The binder covers a largely hydrophobic surface on an anti-sigma factor antagonist from Bacteroidia. Helices rich in leucine, with a methionine and a phenylalanine among them, form most of this surface, and neighbouring loops add both polar and nonpolar groups.

Target sequence: MNIETKQVNSITIMKLGETNRLYALNANIAKEKMNEFLSQPKSRLIVDFEEISFIDSSGFGALLSALKTSKEHKSFIKLCNINKDVMELIELMQLDSIFDILQDQTACINSFSSVE

The binder is a nanobody (VHH) that starts as: QVQLVESGGGVVQPGRSLRLSCAASGFTDSIFFVGWYRQAPGKQRELVASIFDINGFLNYADSVKGRFTISRDNSKNTMYLQMNSLKPEDTAVYYCATLVADGGENYAYWGQGTQVTVSS

Co-folded model of the target and the binder:
């Protein structure tokens, strides 16, 4: 798994790549990387799943750990580019009610920068 | 494969309690998610309560928070839904479901359902 990161206006965008799977063999690597950013108070993280077509129990566990870390540190995580098969599992587990999931990176960026 | 059998449904008065059971058999070691769902006539199925096994994460629908408790007894491969302070709005068929990871795929298994009716 390759994890690319970039900064856009104080937002970290993390793209999971070089694999189509977030699963037992790489879930801990992804978890540790997400928590590195999320343990910083008020940090803003976007995780891009464009290349990911499969998530197993370890992958979902990594995402739930990241959500917990964000709550504990008052930081923010948003997910995007989730394919239909993965989204069906998310909806079945109703994880879409606890994660902030948007269409793509642009939608996630705009959701952080809105002044209402 | 996993087989699920629900039990414990029935007709009760408002304010009473019921305990639903979901007995799992078969290849249960790969279960990573357990959920109780309900469907009232003319409504969409909704998740009521769930356990995500790897983290122990619990989730409840807002409409049942503080009244319902999901639990499991691993020694019996049985999952429970304790339903306290029942309301007529809780009337539905209740289903248990599991997610299993096997061979690079995720599979959902469903029970047949058990009826809960809350009326005077």
């Amino acid at each position: 798994m390759n994890i690319e990161t970039k900064q856009v206006n104080s937002i970290t965008i993390m793209k999971l790549g070089e694999t189509n799977r977030l699963y037992a063999l790489n879930a801990n690597i992804a978890k540790e990387k997400m928590n590195e950013f999320l343990s910083q108070p008020k940090s803003r993280l976007i995780v891009d799943f464009e290349e990911i077509s499969f998530i197993d129990s370890s992958g979902f566990g990594a995402l739930l750990s990241a959500l917990k870390t964000s709550k504990e540190h008052k930081s923010f995580i948003k997910l995007c580019n989730i394919n239909k098969d993965v989204m069906e599992l998310i909806e079945l587990m109703q994880l879409d009610s606890i994660f902030d999931i948007l269409q793509d990176q642009t939608a996630c960026i705009n959701s952080f920068s809105s002044v209402e | 494969q996993v087989q699920l059998v629900e039990s414990g449904g029935g007709v009760v008065q408002p304010g009473r309690s019921l305990r639903l059971s979901c007995a799992a058999s078969g290849f249960t070691d790969s279960i990573f998610f357990v959920g109780w769902y309900r469907q009232a006539p003319g409504k969409q199925r909704e998740l009521v309560a769930s356990i995500f096994d790897i983290n122990g994460f619990l989730n409840y629908a807002d409409s049942v928070k503080g009244r319902f408790t999901i639990s499991r007894d691993n020694s019996k491969n049985t999952m429970y839904l304790q339903m306290n302070s029942l309301k007529p709005e809780d009337t539905a068929v209740y289903y248990c479901a599991t997610l299993v990871a096997d061979g690079g795929e995720n599979y959902a298994y469903w029970g047949q359902g058990t009826q809960v009716t809350v009326s005077s």

Residues are numbered sequentially along each chain, not by an antibody scheme. All structures and binding outcomes here come from computation, not measurement.

At the start, the binder's CDR1 loop touches target Ser57 and Met93, CDR2 lies along the target helix from Ser57 to Leu64, and CDR3 reaches target Ile55, Leu89, Leu92 and Met93. The framework meets target Leu92 and Gln94.

## Trial 1

What happens when the starting design receives p.Phe33Tyr + p.Asn55Tyr + p.Leu99Trp + p.Gly104Val?

Result: The modelled interaction gets weaker, and the starting design stays. Beforehand, binder Phe33 rests on target Met93, Asn55 hydrogen-bonds to the backbone of target Gly61, Leu99 sits against target Leu89, Leu92 and Met93, and Gly104 grazes target Arg21 and Phe54. Every replacement is larger, so crowding is plausible, but the variant cannot be placed reliably and no single substitution can be blamed.

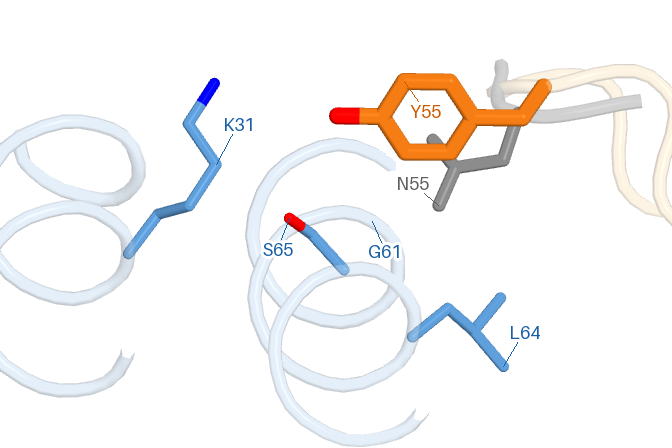
The p.Asn55Tyr site, with the old side chain in gray, the new one in orange, and target Lys31, Gly61, Leu64 and Ser65 in blue. Each close-up shows one of several predicted models, with close polar atoms joined by dashes; the text counts only contacts that most of the models share.

## Trial 2

How does the design fare with p.Ile54Thr + p.Asn106Gly?

Result: It is expected to be a much weaker binder, and the pair is dropped. Binder Ile54 originally contacts target Ser57 and Ser58, while Asn106 hydrogen-bonds to the backbone of target Ile55 and touches target Leu89. The new arrangement is uncertain. Glycine has no side chain, so losing the Asn106 anchor is a possible cause.

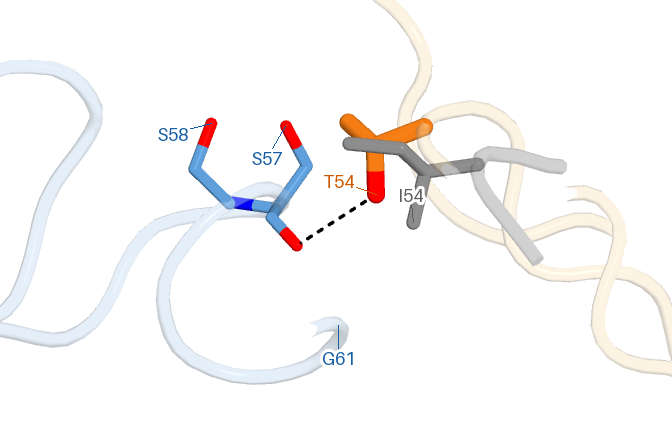
Binder p.Ile54Thr beside target Ser57, Ser58 and Gly61.

## Trial 3

What do two aromatic replacements, p.Asn55Trp + p.Leu99Tyr, do?

Result: They are predicted to weaken binding greatly and are not kept. Binder Asn55 starts close against target Gly61, and Leu99 fits among target Leu89, Leu92 and Met93. As in trial 1, rings at both positions leave no dependable model of the complex, suggesting that at least one site lacks room for them.

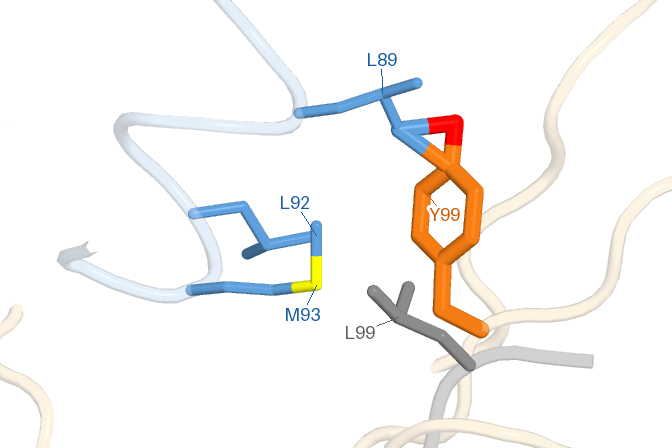
Binder p.Leu99Tyr with target Leu89, Leu92 and Met93.

## Trial 4

What follows from p.Phe52Tyr + p.Asn55Asp + p.Phe57Met + p.Gly104Ile?

Result: Predicted binding is about the same, so the starting design remains. Binder Phe52 spans target Ser57, Phe60, Gly61, Leu64 and Met93, whereas Tyr52 contacts target Met93 and Leu95 and hydrogen-bonds to the Met93 backbone. Binder positions 55 and 57 lose their steady contacts, and Ile104 stays peripheral.

Elsewhere, binder Ile54 trades target Ser58 for Phe60, and the binder's Gly103 backbone gains a hydrogen bond to target Arg21. Gains and losses may cancel.

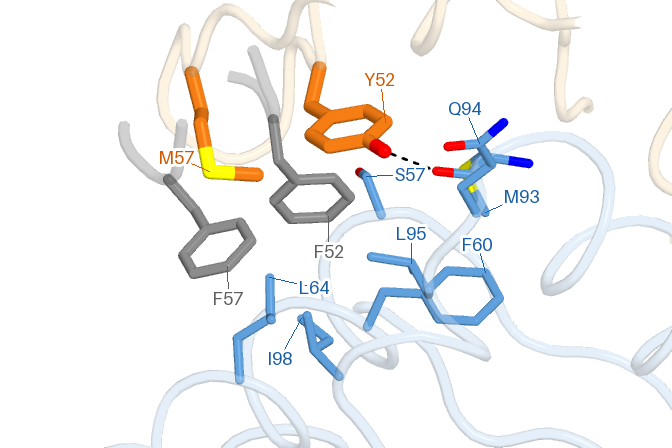
Binder p.Phe52Tyr + p.Phe57Met near target Phe60, Leu64, Met93, Leu95 and Ile98.

## Trial 5

What is the effect of p.Phe52Trp alone in CDR2?

Result: The variant is inferior by the score and is set aside. The larger ring keeps target Phe60, Leu64 and Met93 and adds Leu95, but gives up Ser57 and Gly61. Binder Phe57 also loses contact with target Leu64, so the extra bulk seems to disturb neighbouring packing.

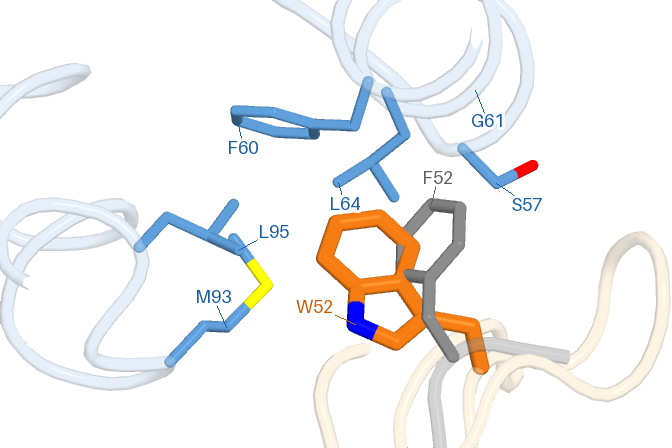
Binder p.Phe52Trp among target Ser57, Phe60, Gly61, Leu64, Met93 and Leu95.

## Trial 6

How does p.Phe32Leu + p.Gly104Asp compare with the starting design?

Result: A weaker binder is expected, and neither substitution is kept. Binder Phe32 originally leans on target Ser57, and Gly104 skims target Arg21 and Phe54. No trustworthy structure emerges for the variant. Losing the ring may matter, but so may placing a charged, less flexible residue in CDR3.

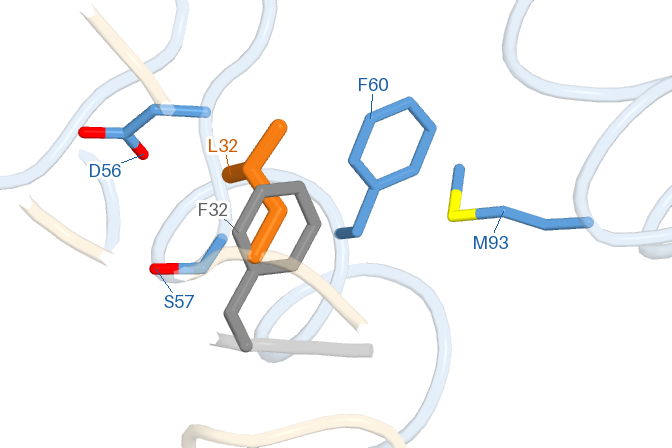
Binder p.Phe32Leu facing target Asp56, Ser57, Phe60 and Met93.

## Trial 7

What does adding a hydroxyl to CDR3 through p.Ala101Ser do?

Result: The modelled interaction gets stronger, making this the best design so far. Binder Ala101 has no consistent target contact, while Ser101 lightly touches target Phe54 and Asp56. A small polar group may suit the surroundings of the aspartate, although such faint contacts do not fully explain the gain.

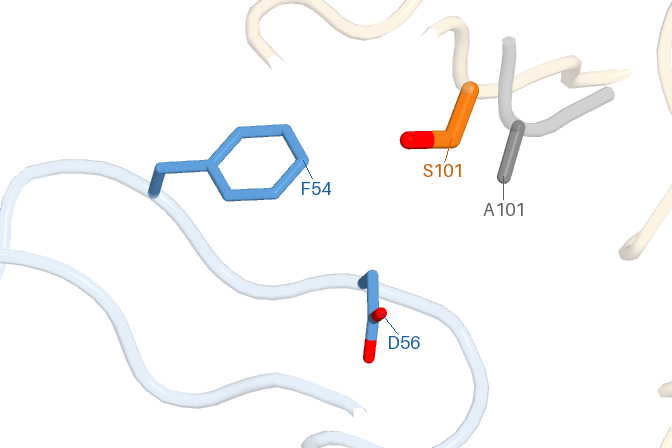
Binder p.Ala101Ser next to target Phe54 and Asp56.

## Trial 8

With binder Ser101 in place, what comes of the charge reversal p.Glu105Arg?

Result: The variant is about level by the score and is not adopted. Both glutamate and arginine only brush target Phe54, and binder Ile54 loses its contact with target Ser57. Charge appears to matter little at this edge of CDR3.

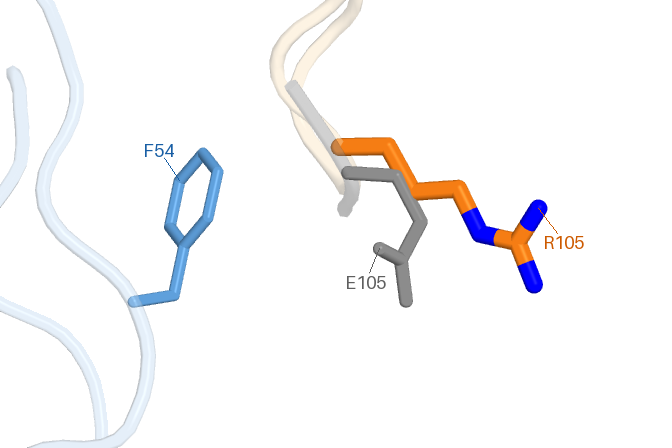
Binder p.Glu105Arg near target Phe54.

## Trial 9

How does the design respond to p.Phe32Trp + p.Phe33Tyr in CDR1?

Result: The pair is predicted to strengthen binding and is carried forward. Where binder Phe32 contacts only target Ser57, Trp32 also reaches target Phe60 and Met93. Binder Tyr33 rests on target Met93 as Phe33 does. Broader hydrophobic coverage by the indole ring is a plausible explanation, though neither substitution is tested alone.

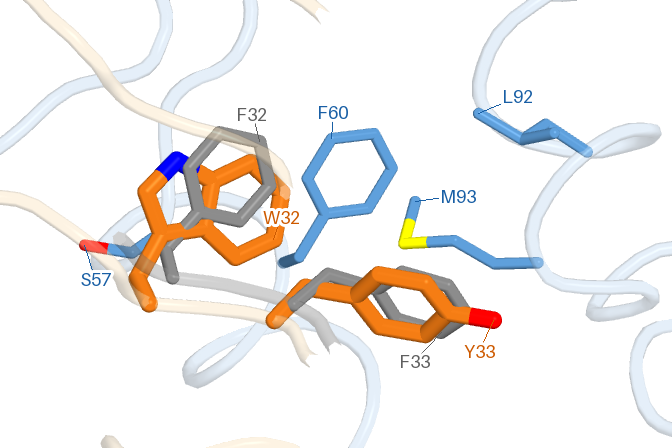
Binder p.Phe32Trp + p.Phe33Tyr with target Ser57, Phe60, Leu92 and Met93.

## Trial 10

What does p.Glu105Arg do alongside the new CDR1?

Result: The modelled interaction is essentially unchanged, and binder Glu105 stays. Either side chain again makes only glancing contact with target Phe54, consistent with a position that faces mostly solvent.

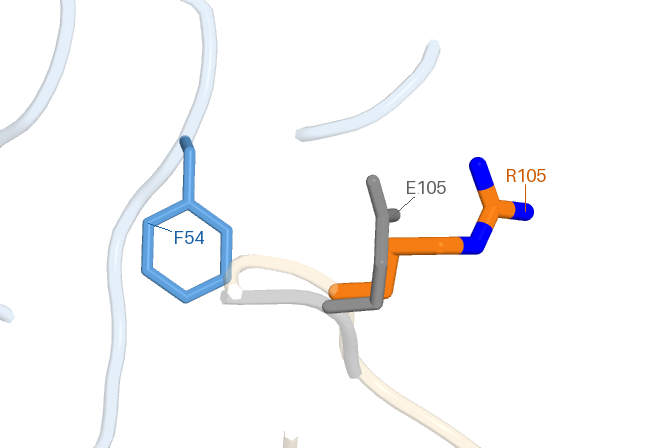
Target Phe54 beside binder p.Glu105Arg.

## Trial 11

What happens with p.Tyr33Met + p.Phe52Leu + p.Asn55Ile + p.Glu105Ser?

Result: This combination is inferior by the score and is discarded. In the best design so far, binder Phe52 now contacts target Leu64, Met93 and Leu95; Leu52 retains only Met93. Binder Met33 still meets target Met93, and Ser105 remains marginal.

Binder Ile55 settles against target Gly61 and Leu64, where Asn55 only grazes the latter, and binder Asn59 gains a hydrogen bond to the target's Met93 backbone. These gains may not offset the loss of two aromatic rings, but the contacts do not single out a cause.

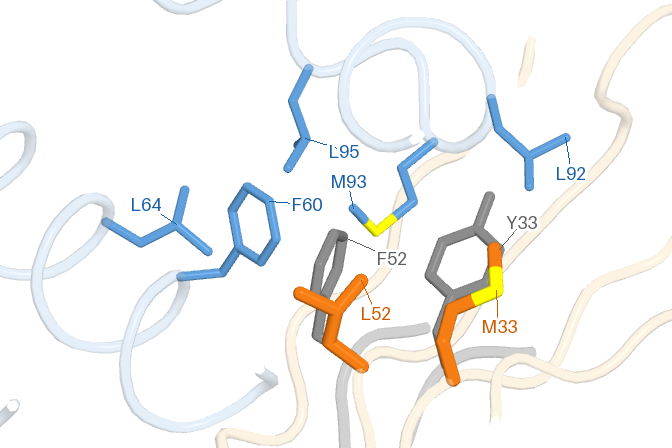
Binder p.Tyr33Met + p.Phe52Leu around target Phe60, Leu64, Leu92, Met93 and Leu95.

## Trial 12

What is the outcome of p.Trp32Gln + p.Leu99His?

Result: The modelled interaction gets much weaker, so both are rejected. Binder Trp32 and Leu99 together cover target Ser57, Phe60, Leu89, Leu92 and Met93. Their replacements cannot be positioned with confidence. Polar side chains probably suit this mostly oily surface poorly, since burying them costs hydrogen bonds to water.

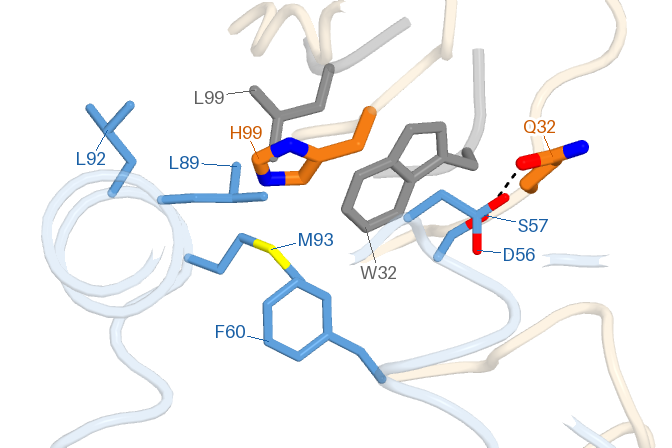
Binder p.Trp32Gln + p.Leu99His with target Ser57, Phe60, Leu89, Leu92 and Met93.

## Trial 13

How do two branched side chains in CDR2, p.Phe52Ile + p.Asn55Val, perform?

Result: The variant is expected to be a stronger binder and becomes the best design so far. Binder Ile52 keeps target Met93 but releases Leu64 and Leu95. Binder Val55 lightly touches target Gly61 as well as Leu64. These contacts do not explain the gain. Compact side chains might fit better beside binder Trp32, but the similar pair in trial 11 belongs to an inferior variant, so exact shape or accompanying substitutions probably matter.

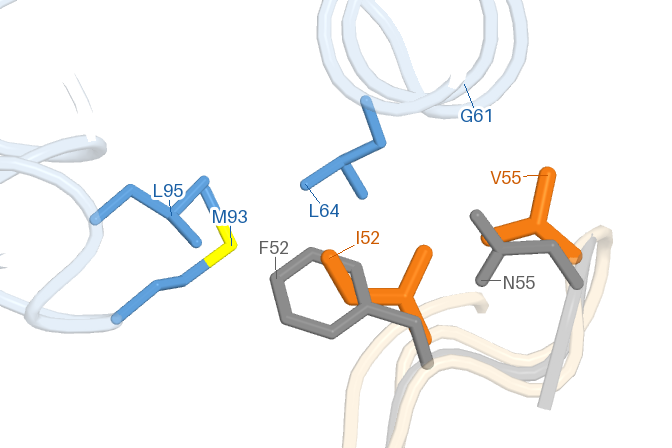
Binder p.Phe52Ile + p.Asn55Val near target Gly61, Leu64, Met93 and Leu95.

## Trial 14

What comes of p.Tyr33Phe + p.Leu99Ser + p.Ser101Gly + p.Asn106Gln?

Result: The set is predicted to weaken binding sharply and is not retained. Its bound arrangement is unresolved. The substitutions remove the hydroxyls of binder Tyr33 and Ser101, take Leu99 away from the target's hydrophobic patch, and lengthen binder Asn106, which contacts target Phe54 and Leu89 and hydrogen-bonds to the Ile55 backbone. Any of these could contribute.

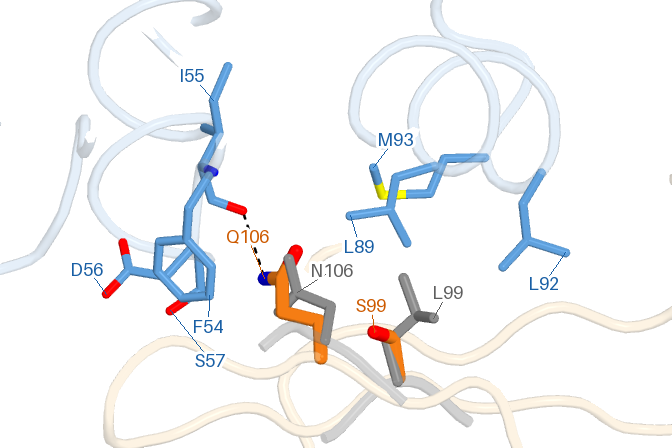
Binder p.Leu99Ser + p.Asn106Gln with target Phe54, Ile55, Leu89, Leu92 and Met93.

## Trial 15

What does p.Gly104Tyr do on its own?

Result: Expected binding hardly changes, and the substitution is not taken up here. Binder Tyr104 lies against target Arg21, which Gly104 only skims, and binder Ile52 gains contact with target Ser57. Aromatic rings often pair well with arginine, but this added contact brings no clear benefit.

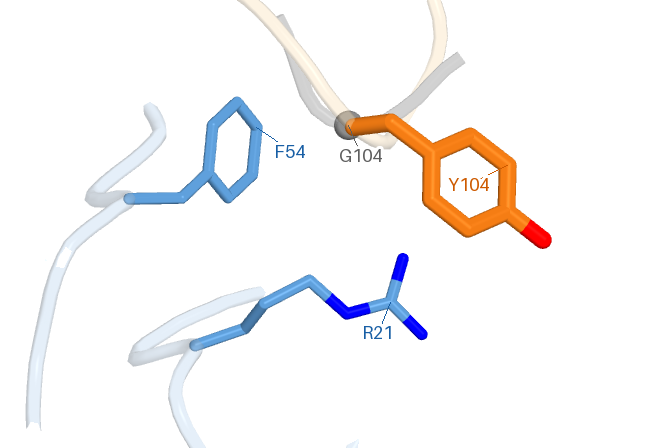
Binder p.Gly104Tyr beside target Arg21 and Phe54.

## Trial 16

How does the design fare with p.Ile54Asp + p.Leu99Ile + p.Gly104Tyr + p.Ala108Val?

Result: It is superior by the score, and all four are kept. Binder Asp54 replaces packing against target Ser57 and Ser58 with a hydrogen bond to Ser57. Binder Ile99 loses target Leu89 but holds Leu92 and Met93, while Val108 presses on target Leu92, which alanine scarcely reaches. Binder Tyr104 again meets target Arg21.

Elsewhere in the binder, Trp32 gains target Asp56, Ile52 gains target Ser57, and the Gly103 backbone hydrogen-bonds to target Arg21. Since p.Gly104Tyr alone is neutral, the gain probably involves the other substitutions or their combination.

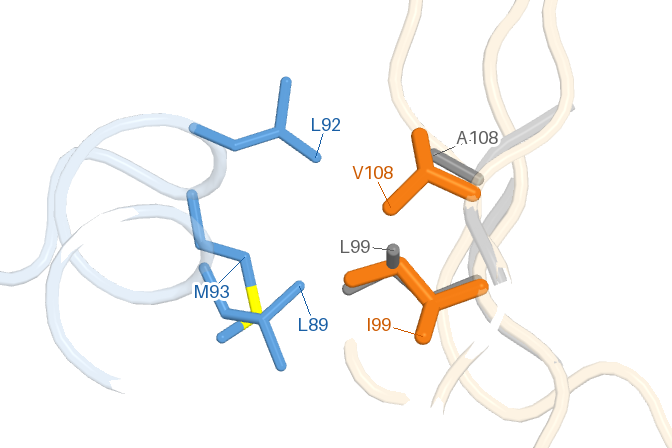
Binder p.Leu99Ile + p.Ala108Val against target Leu89, Leu92 and Met93.

## What this target wants

The best design overall comes from trial 16. It has a confidently modelled interface and is predicted to bind far more strongly than the start. It carries p.Phe32Trp + p.Phe33Tyr + p.Phe52Ile + p.Ile54Asp + p.Asn55Val + p.Leu99Ile + p.Ala101Ser + p.Gly104Tyr + p.Ala108Val.

Final sequence: QVQLVESGGGVVQPGRSLRLSCAASGFTDSIWYVGWYRQAPGKQRELVASIIDDVGFLNYADSVKGRFTISRDNSKNTMYLQMNSLKPEDTAVYYCATIVSDGYENYVYWGQGTQVTVSS

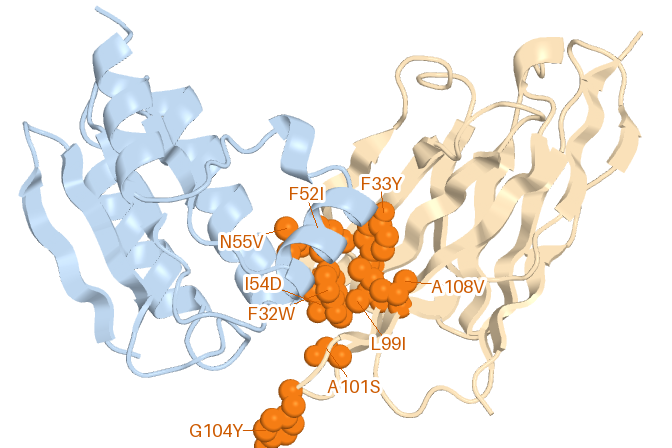
The whole final complex, with the target in pale blue, the binder in pale orange, and side chains that differ from the start as orange spheres.

The predictions favor hydrophobic coverage of target Leu92 and Met93. The binder supplies it through aromatic Trp32 and Tyr33, aliphatic Ile52 and Val108, leucine or isoleucine at 99, and the unchanged framework residues Tyr37 and Trp110. Binder Val55 sits on target Gly61, and binder Phe57 covers target Leu64, Leu95 and Ile98.

Around this core, the favored design uses short polar side chains: Asn106 for the target's Ile55 backbone, Asp54 for target Ser57, and Ser101, the only substitution that improves predicted binding when tested alone. Binder positions 104 and 105 appear less demanding.

The predictions argue against tryptophan at binder position 52. With less certainty, because these changes come in groups, they also disfavor aromatic or polar residues at 99, large rings at 55, removing the ring at 32 and replacing Asn106.